Scientist: The target is a DUF739 domain-containing protein from Selenomonas.

Target sequence: MGAQFNYNKLKGRIVEKLGSQTALATQMGISAITLTQKLKGRVAFKNDEILHMSRILDIPSNDIPVYFFCNED

Starting nanobody, numbered sequentially along the chain: QVQLQESGGGLVQPGGSLRLSCAASGTGSSLNAAGWYRQAPGKERELVASINYDGNTLYAESVEGRFTISRDNVKNTLYLQMNSLKPEDTAMYYCRDIKRNSWGQGTQVTVSS

All structures and binding outcomes here are computational predictions, with none measured.

The first mutant changes the binder's alanine 33 to glycine in CDR1, and aspartate 54 to asparagine and asparagine 56 to glutamine in CDR2. What happens?

Colleague: Computed binding goes up sharply, making this the incumbent. Binder Asn56 only grazed the target, whereas Gln56 hydrogen-bonds to target Asn47 and the Phe45 backbone and rests against Phe69. Binder position 33 loosens its contact with target Phe69, and position 54 leaves target Phe5. Glutamine's extra reach plausibly helps, though the three substitutions share the credit.

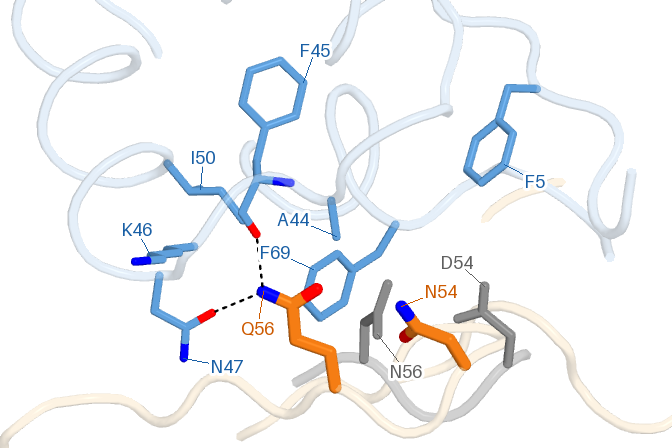
Asparagine 56 to glutamine and aspartate 54 to asparagine, with old side chains gray, new ones orange, and target residues including Phe45, Asn47 and Phe69 blue. Here and below, any dashes link polar atoms that lie close in one sampled model; the text goes by what most predictions agree on, which may be fewer bonds.

Scientist: What about isoleucine 51 to methionine, asparagine 52 to leucine and leucine 58 to glutamate, all in CDR2?

Colleague: That is a far poorer predicted binder, with no reliable placement on the target. Binder Leu58 lay against target Asn47, Ile64 and Phe69, and binder Asn52 also met that phenylalanine. A charge in such greasy surroundings could be costly, but its effect isn't isolated.

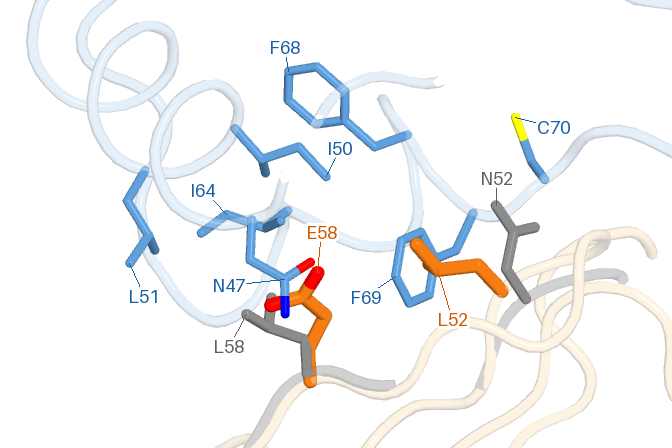
Leucine 58 to glutamate and asparagine 52 to leucine, overlaid on the earlier pose near target Asn47, Ile64 and Phe69.

Scientist: And glycine 33 to tyrosine, threonine 57 to isoleucine and lysine 99 to arginine, one in each CDR?

Colleague: Computed binding falls steeply, and no trustworthy complex emerges. The backbone of binder Thr57 had bonded to target Asn47, and binder Lys99 had paired with target Glu72. One possibility is that tyrosine cannot fit where glycine sat beside target Phe69.

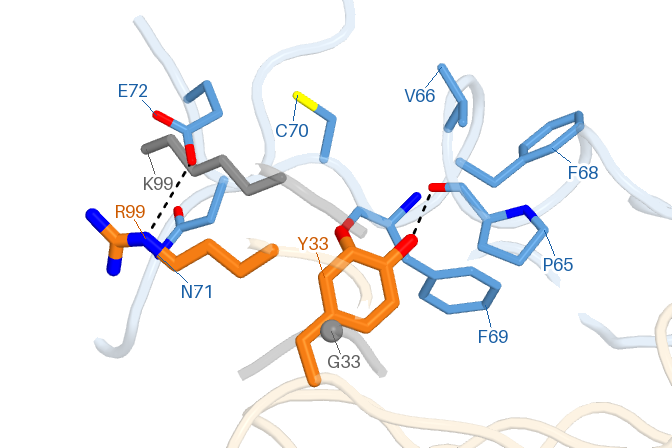
Glycine 33 to tyrosine and lysine 99 to arginine, with target Phe69, Cys70 and Glu72.

Scientist: Next come asparagine 32 to lysine and glycine 33 to alanine in CDR1, with tyrosine 53 to serine in CDR2.

Colleague: Computed binding is essentially unchanged, so the incumbent stays. Binder Tyr53 covered target Phe5, Glu72 and Asp73, while the smaller serine offers a hydrogen bond to Glu72. Binder Lys32 and Ala33 make only glancing contacts. Gains and losses may cancel.

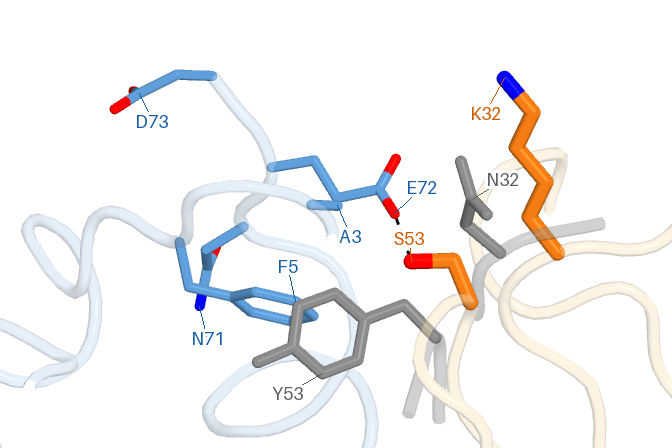
Tyrosine 53 to serine and asparagine 32 to lysine, near target Phe5, Glu72 and Asp73.

Scientist: What does serine 30 to arginine do alone, in CDR1?

Colleague: It gives a better predicted binder, which becomes the incumbent. Serine had no consistent contact, but arginine forms a salt bridge with target Asp73. The target sequence ends in two acidic residues, so a long, positive side chain seems well matched.

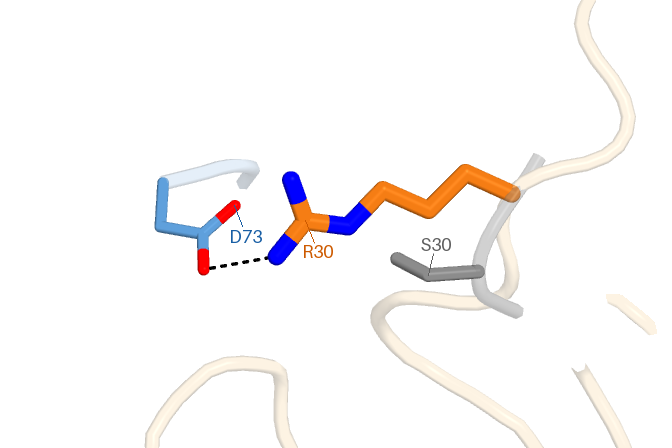
Serine 30 to arginine, with target Asp73.

Scientist: And isoleucine 51 to phenylalanine, in CDR2?

Colleague: By the model, it is much less likely to bind. Isoleucine merely brushed target Phe69, yet the mutant has no dependable bound arrangement. Direct contacts don't explain that; perhaps the larger ring disturbs the binder's own packing beneath CDR2.

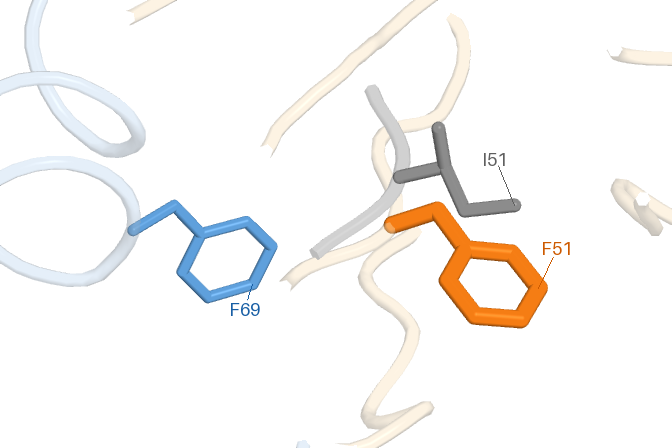
Isoleucine 51 to phenylalanine, with target Phe69.

Scientist: Now take serine 50 to threonine, asparagine 52 to arginine and tyrosine 53 to asparagine in CDR2, plus isoleucine 98 to leucine in CDR3.

Colleague: Computed binding drops a long way. Binder Arg52 keeps target Phe69 and adds Phe5, along with hydrogen bonds to Tyr7 and the Phe68 backbone. However, binder position 53 gives up target Phe5, Glu72 and Asp73, and binder Lys99 loses its salt bridge to target Glu72. The new bonds apparently don't repay the combined cost.

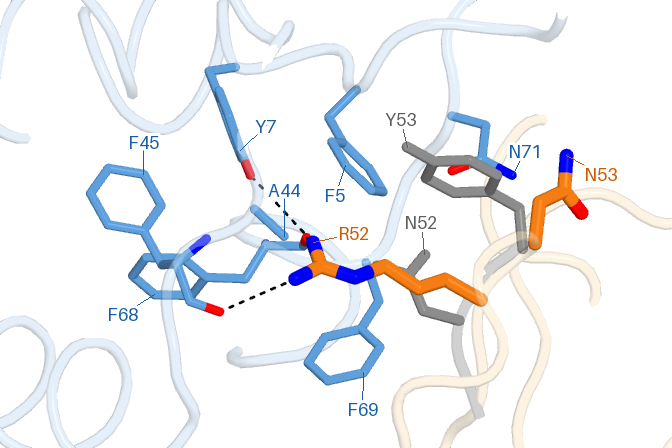
Asparagine 52 to arginine and tyrosine 53 to asparagine, near target Tyr7, Phe68, Phe69 and Asn71.

Scientist: How does tyrosine 53 to valine fare by itself?

Colleague: It is a poorer predicted binder. Tyrosine spanned target Phe5 and the tail from Asn71 to Asp73, whereas the shorter valine meets only Ala3 and Phe5. Binder Arg30 also loses its salt bridge, so reduced contact with the acidic tail may be responsible.

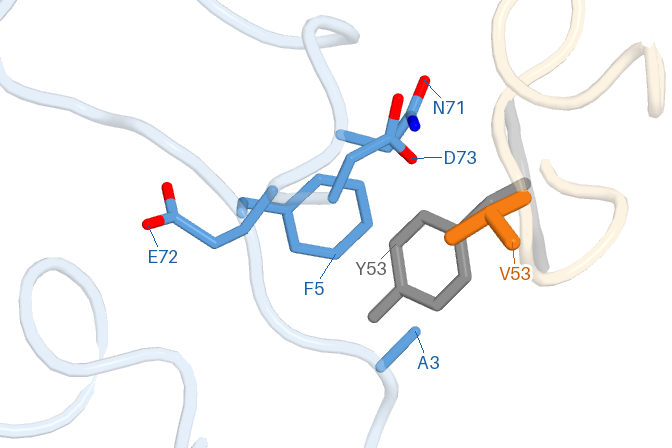
Tyrosine 53 to valine, with target Ala3, Phe5 and Asn71 through Asp73.

Scientist: What of arginine 30 to lysine and asparagine 32 to aspartate in CDR1, with asparagine 52 to isoleucine and threonine 57 to arginine in CDR2?

Colleague: The model makes binding far less likely and cannot settle on a complex. Binder Arg30 and Asn32 had contacted target Asp73 and Glu72, respectively. Aspartate there might repel those acids, although any of the four substitutions could contribute.

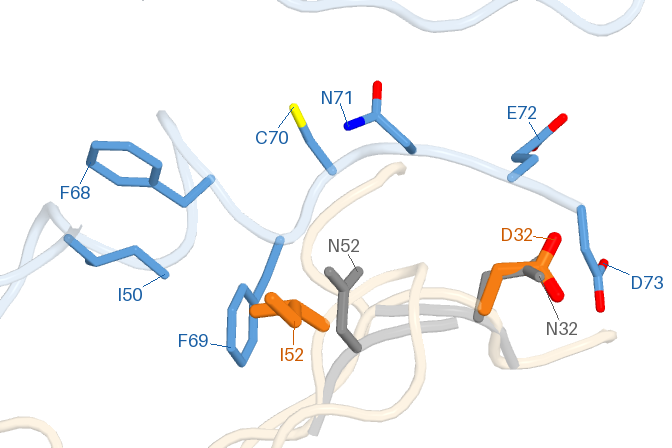
Asparagine 52 to isoleucine and asparagine 32 to aspartate, overlaid on the earlier pose near target Phe69, Glu72 and Asp73.

Scientist: And serine 50 to valine, threonine 57 to glutamine and isoleucine 98 to leucine, across CDR2 and CDR3?

Colleague: Computed binding goes down. Binder positions 50 and 98 still lie against target Pro65 and Phe69, and position 57 keeps its backbone bond to target Asn47. The substituted sites reveal no cause, though binder Arg30 again loses its salt bridge.

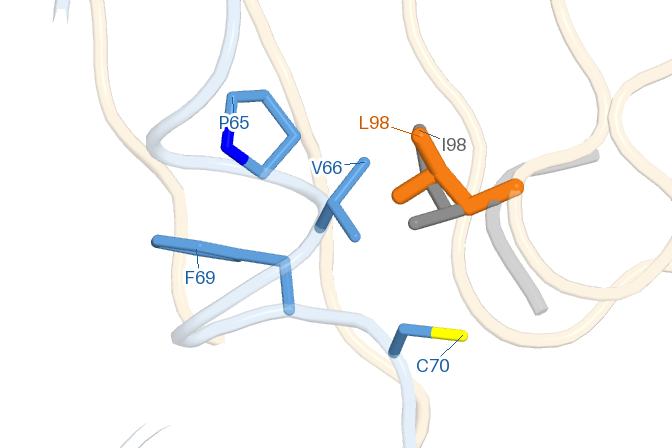
Isoleucine 98 to leucine, with target Pro65, Val66, Phe69 and Cys70.

Scientist: Consider isoleucine 51 to valine, asparagine 52 to aspartate and tyrosine 53 to tryptophan in CDR2, with lysine 99 to tyrosine in CDR3.

Colleague: This is a much poorer predicted binder, lacking a credible docked structure. Binder Asn52 had rested on target Phe69, and binder Lys99 had paired with target Glu72. Removing a positive charge while adding a negative one probably suits the acidic tail badly, but size changes may matter too.

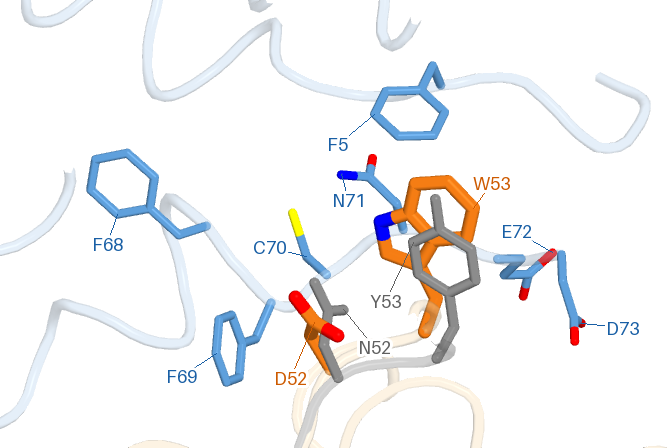
Tyrosine 53 to tryptophan and asparagine 52 to aspartate, overlaid on the earlier pose near target Phe5, Phe69 and Glu72.

Scientist: How about glycine 33 to asparagine in CDR1, with serine 50 to tryptophan and glutamine 56 to leucine in CDR2?

Colleague: Computed binding plunges, leaving the binder's placement uncertain. Its small Ser50 fitted against target Pro65 and Phe69, where tryptophan may be too bulky. Leucine's side chain also cannot reproduce glutamine's hydrogen bonds to target Phe45 and Asn47. Neither explanation is tested separately here.

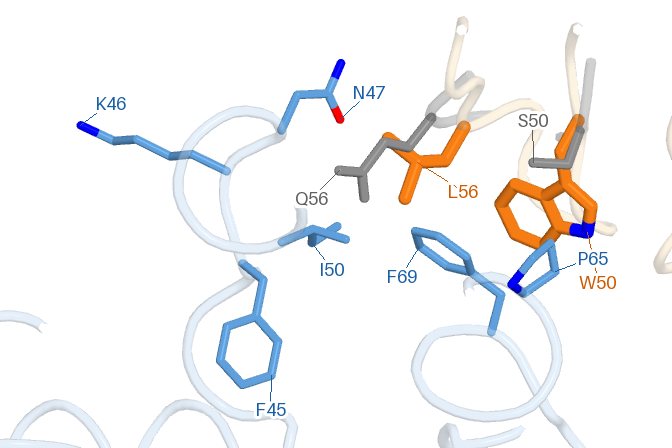
Glutamine 56 to leucine and serine 50 to tryptophan, near target Phe45, Asn47, Pro65 and Phe69.

Scientist: What happens with isoleucine 51 to leucine alone?

Colleague: Binding becomes far less likely, by the model. Both isomers just skim target Phe69, while binder Tyr53 shifts from target Phe5 to Ala3. That hardly explains so large a loss. Together with the phenylalanine mutant, it suggests that isoleucine's exact shape supports CDR2.

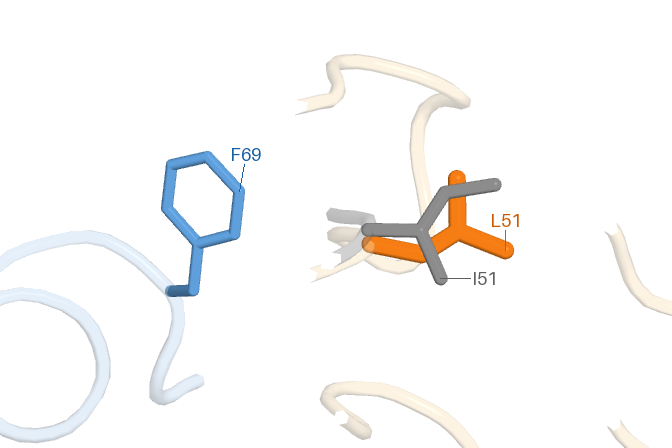
Isoleucine 51 to leucine, with target Phe69.

Scientist: Next are glycine 33 to alanine, tyrosine 53 to valine, isoleucine 98 to leucine and asparagine 101 to aspartate, spanning all three CDRs.

Colleague: Computed binding goes up, and all four carry forward in the new incumbent. Binder Ala33 nestles against target Phe69 and Cys70, where glycine offered little. Binder Leu98 keeps target Pro65 but trades Phe69 and Cys70 for Val66. Binder Val53 retains only target Asn71, and position 101 still has no stable partner. Binder Lys99 replaces Arg30 in pairing with target Asp73. Since valine was unfavorable alone, its effect seems either to depend on its neighbors or to be outweighed.

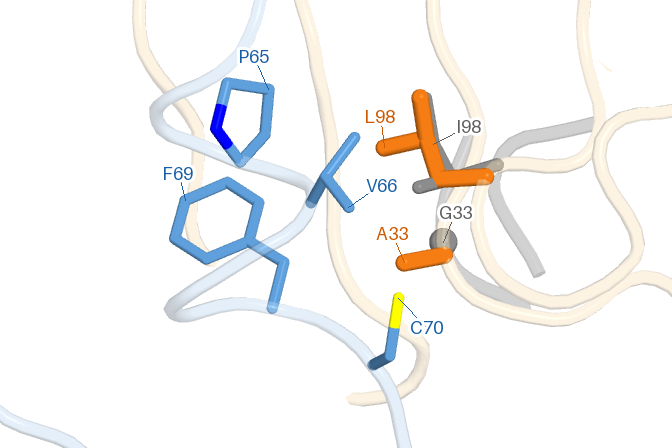
Isoleucine 98 to leucine and glycine 33 to alanine, with target Pro65, Val66, Phe69 and Cys70.

Scientist: And glutamine 56 to glycine, in CDR2?

Colleague: The result is a far poorer predicted binder, with no convincing complex. Glycine removes the side chain that bonded to target Asn47 and the Phe45 backbone and leaned on Phe69. That supports glutamine as an anchor, though glycine may also loosen the loop.

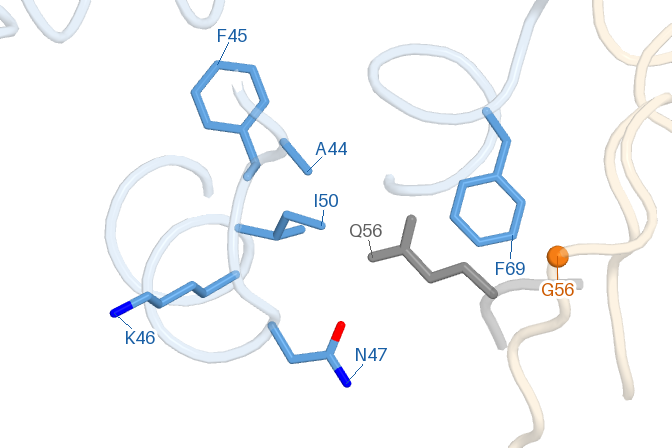
Glutamine 56 to glycine, near target Phe45, Asn47 and Phe69.

Scientist: What about asparagine 52 to glycine, in the same loop?

Colleague: Computed binding declines. Asparagine sat against target Phe69, which glycine scarcely reaches. Binder Val53 gains a backbone hydrogen bond to that residue, but binder Asn32 loses its bond to target Asn71. Asparagine seems to fill useful space beside the ring.

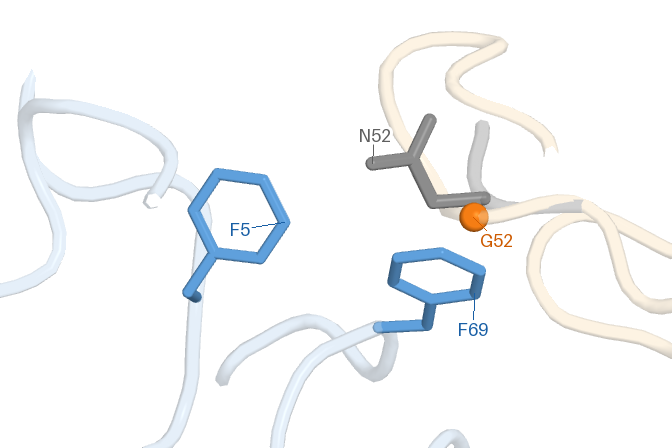
Asparagine 52 to glycine, with target Phe5 and Phe69.

Scientist: And threonine 57 to leucine, also in CDR2?

Colleague: By the model, that mutant is much less likely to bind. The backbone bond to target Asn47 survives, so the local contact doesn't explain it. Elsewhere, binder Asn32 loses its bond to target Asn71, and binder Ala33 and Leu47 lose packing against target Phe69 and Asn62, respectively. Threonine may help seat the whole binding face.

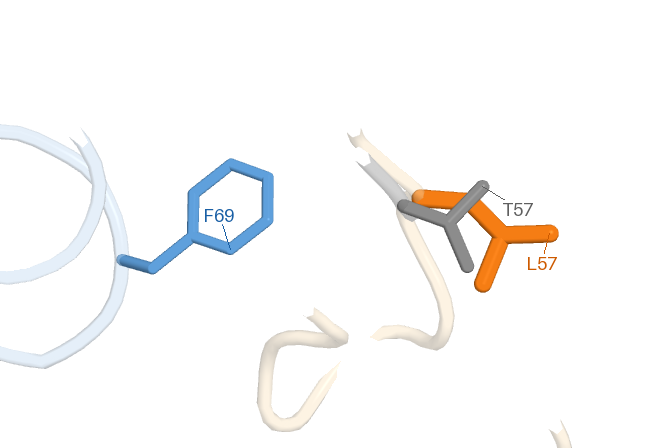
Threonine 57 to leucine, with target Phe69.

Scientist: What does asparagine 32 to aspartate do on its own, in CDR1?

Colleague: It sends computed binding down sharply. Asparagine donated hydrogen bonds to target Asp73 or shared one with the Asn71 backbone, and aspartate keeps neither contact. Binder Ala33 also loses its packing against target Phe69 and Cys70. With size nearly unchanged, the likely cause is replacing a hydrogen-bond donor with a negative charge beside an acidic tail.

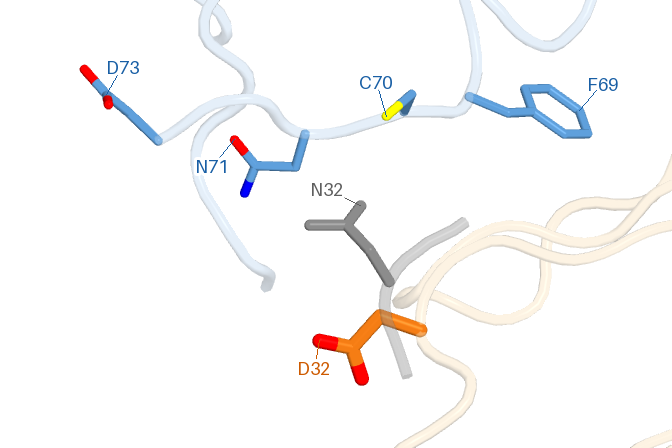
Asparagine 32 to aspartate, near target Phe69, Cys70, Asn71 and Asp73.

Scientist: How about asparagine 52 to phenylalanine, glutamine 56 to valine and leucine 58 to isoleucine, within CDR2?

Colleague: That is a much poorer predicted binder, and its position on the target is unresolved. All three original residues contacted target Phe69. Valine cannot supply glutamine's side-chain hydrogen bonds, which fits the leucine and glycine results at that position, though the other substitutions may also hurt.

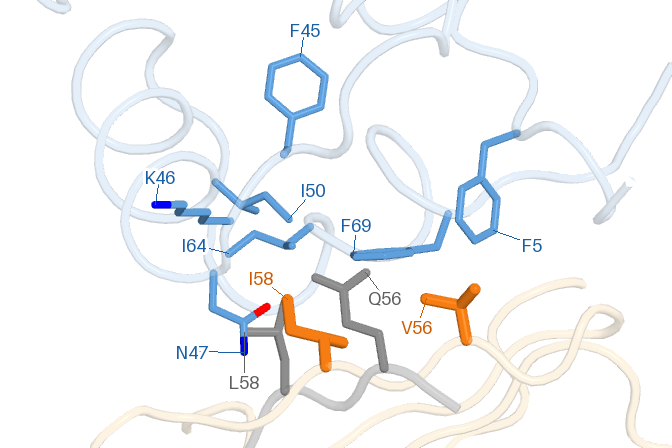
Glutamine 56 to valine and leucine 58 to isoleucine, near target Phe45, Asn47, Ile64 and Phe69.

Scientist: Which design comes out best overall?

Colleague: The incumbent, a far better predicted binder than the start, with a confidently modelled interface. It carries serine 30 to arginine, tyrosine 53 to valine, aspartate 54 to asparagine, asparagine 56 to glutamine, isoleucine 98 to leucine and asparagine 101 to aspartate. Position 33 is back to alanine.

Its sequence is: QVQLQESGGGLVQPGGSLRLSCAASGTGSRLNAAGWYRQAPGKERELVASINVNGQTLYAESVEGRFTISRDNVKNTLYLQMNSLKPEDTAMYYCRDLKRDSWGQGTQVTVSS

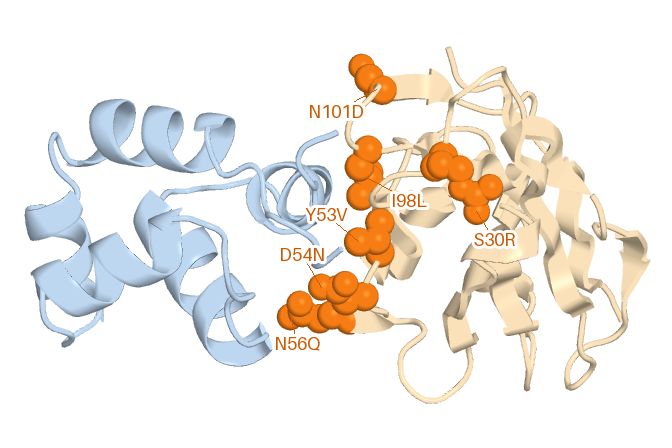
The whole final complex, with the target pale blue, the binder pale orange and side chains that differ from the start as orange spheres.

Scientist: So what does this target want from a binder?

Colleague: The predictions favor a close fit around target Phe69, supplied by the binder's small Ala33 and Ser50, midsized Asn52 and nonpolar Leu58. Beside them, binder Gln56 provides an amide long enough to bond to target Asn47 and the Phe45 backbone. Binder Leu47 and Leu98 give target Pro65 nonpolar cover, while framework residues Tyr37, Arg45 and Leu47 hydrogen-bond to target Asn62.

At the target's acidic tail, the predictions favor hydrogen-bond donors and positive charges, here binder Asn32, Lys99 and Arg100, all engaging target Asp73. They also favor keeping binder Ile51 and Thr57, possibly for loop shape.

In the binder, they argue against a negative charge at 32, glycine at 52 and losing the amide at 56. Bulky residues at 33, 50 or 52 and a negative charge at 58 look unfavorable too, although that evidence comes only from combined substitutions.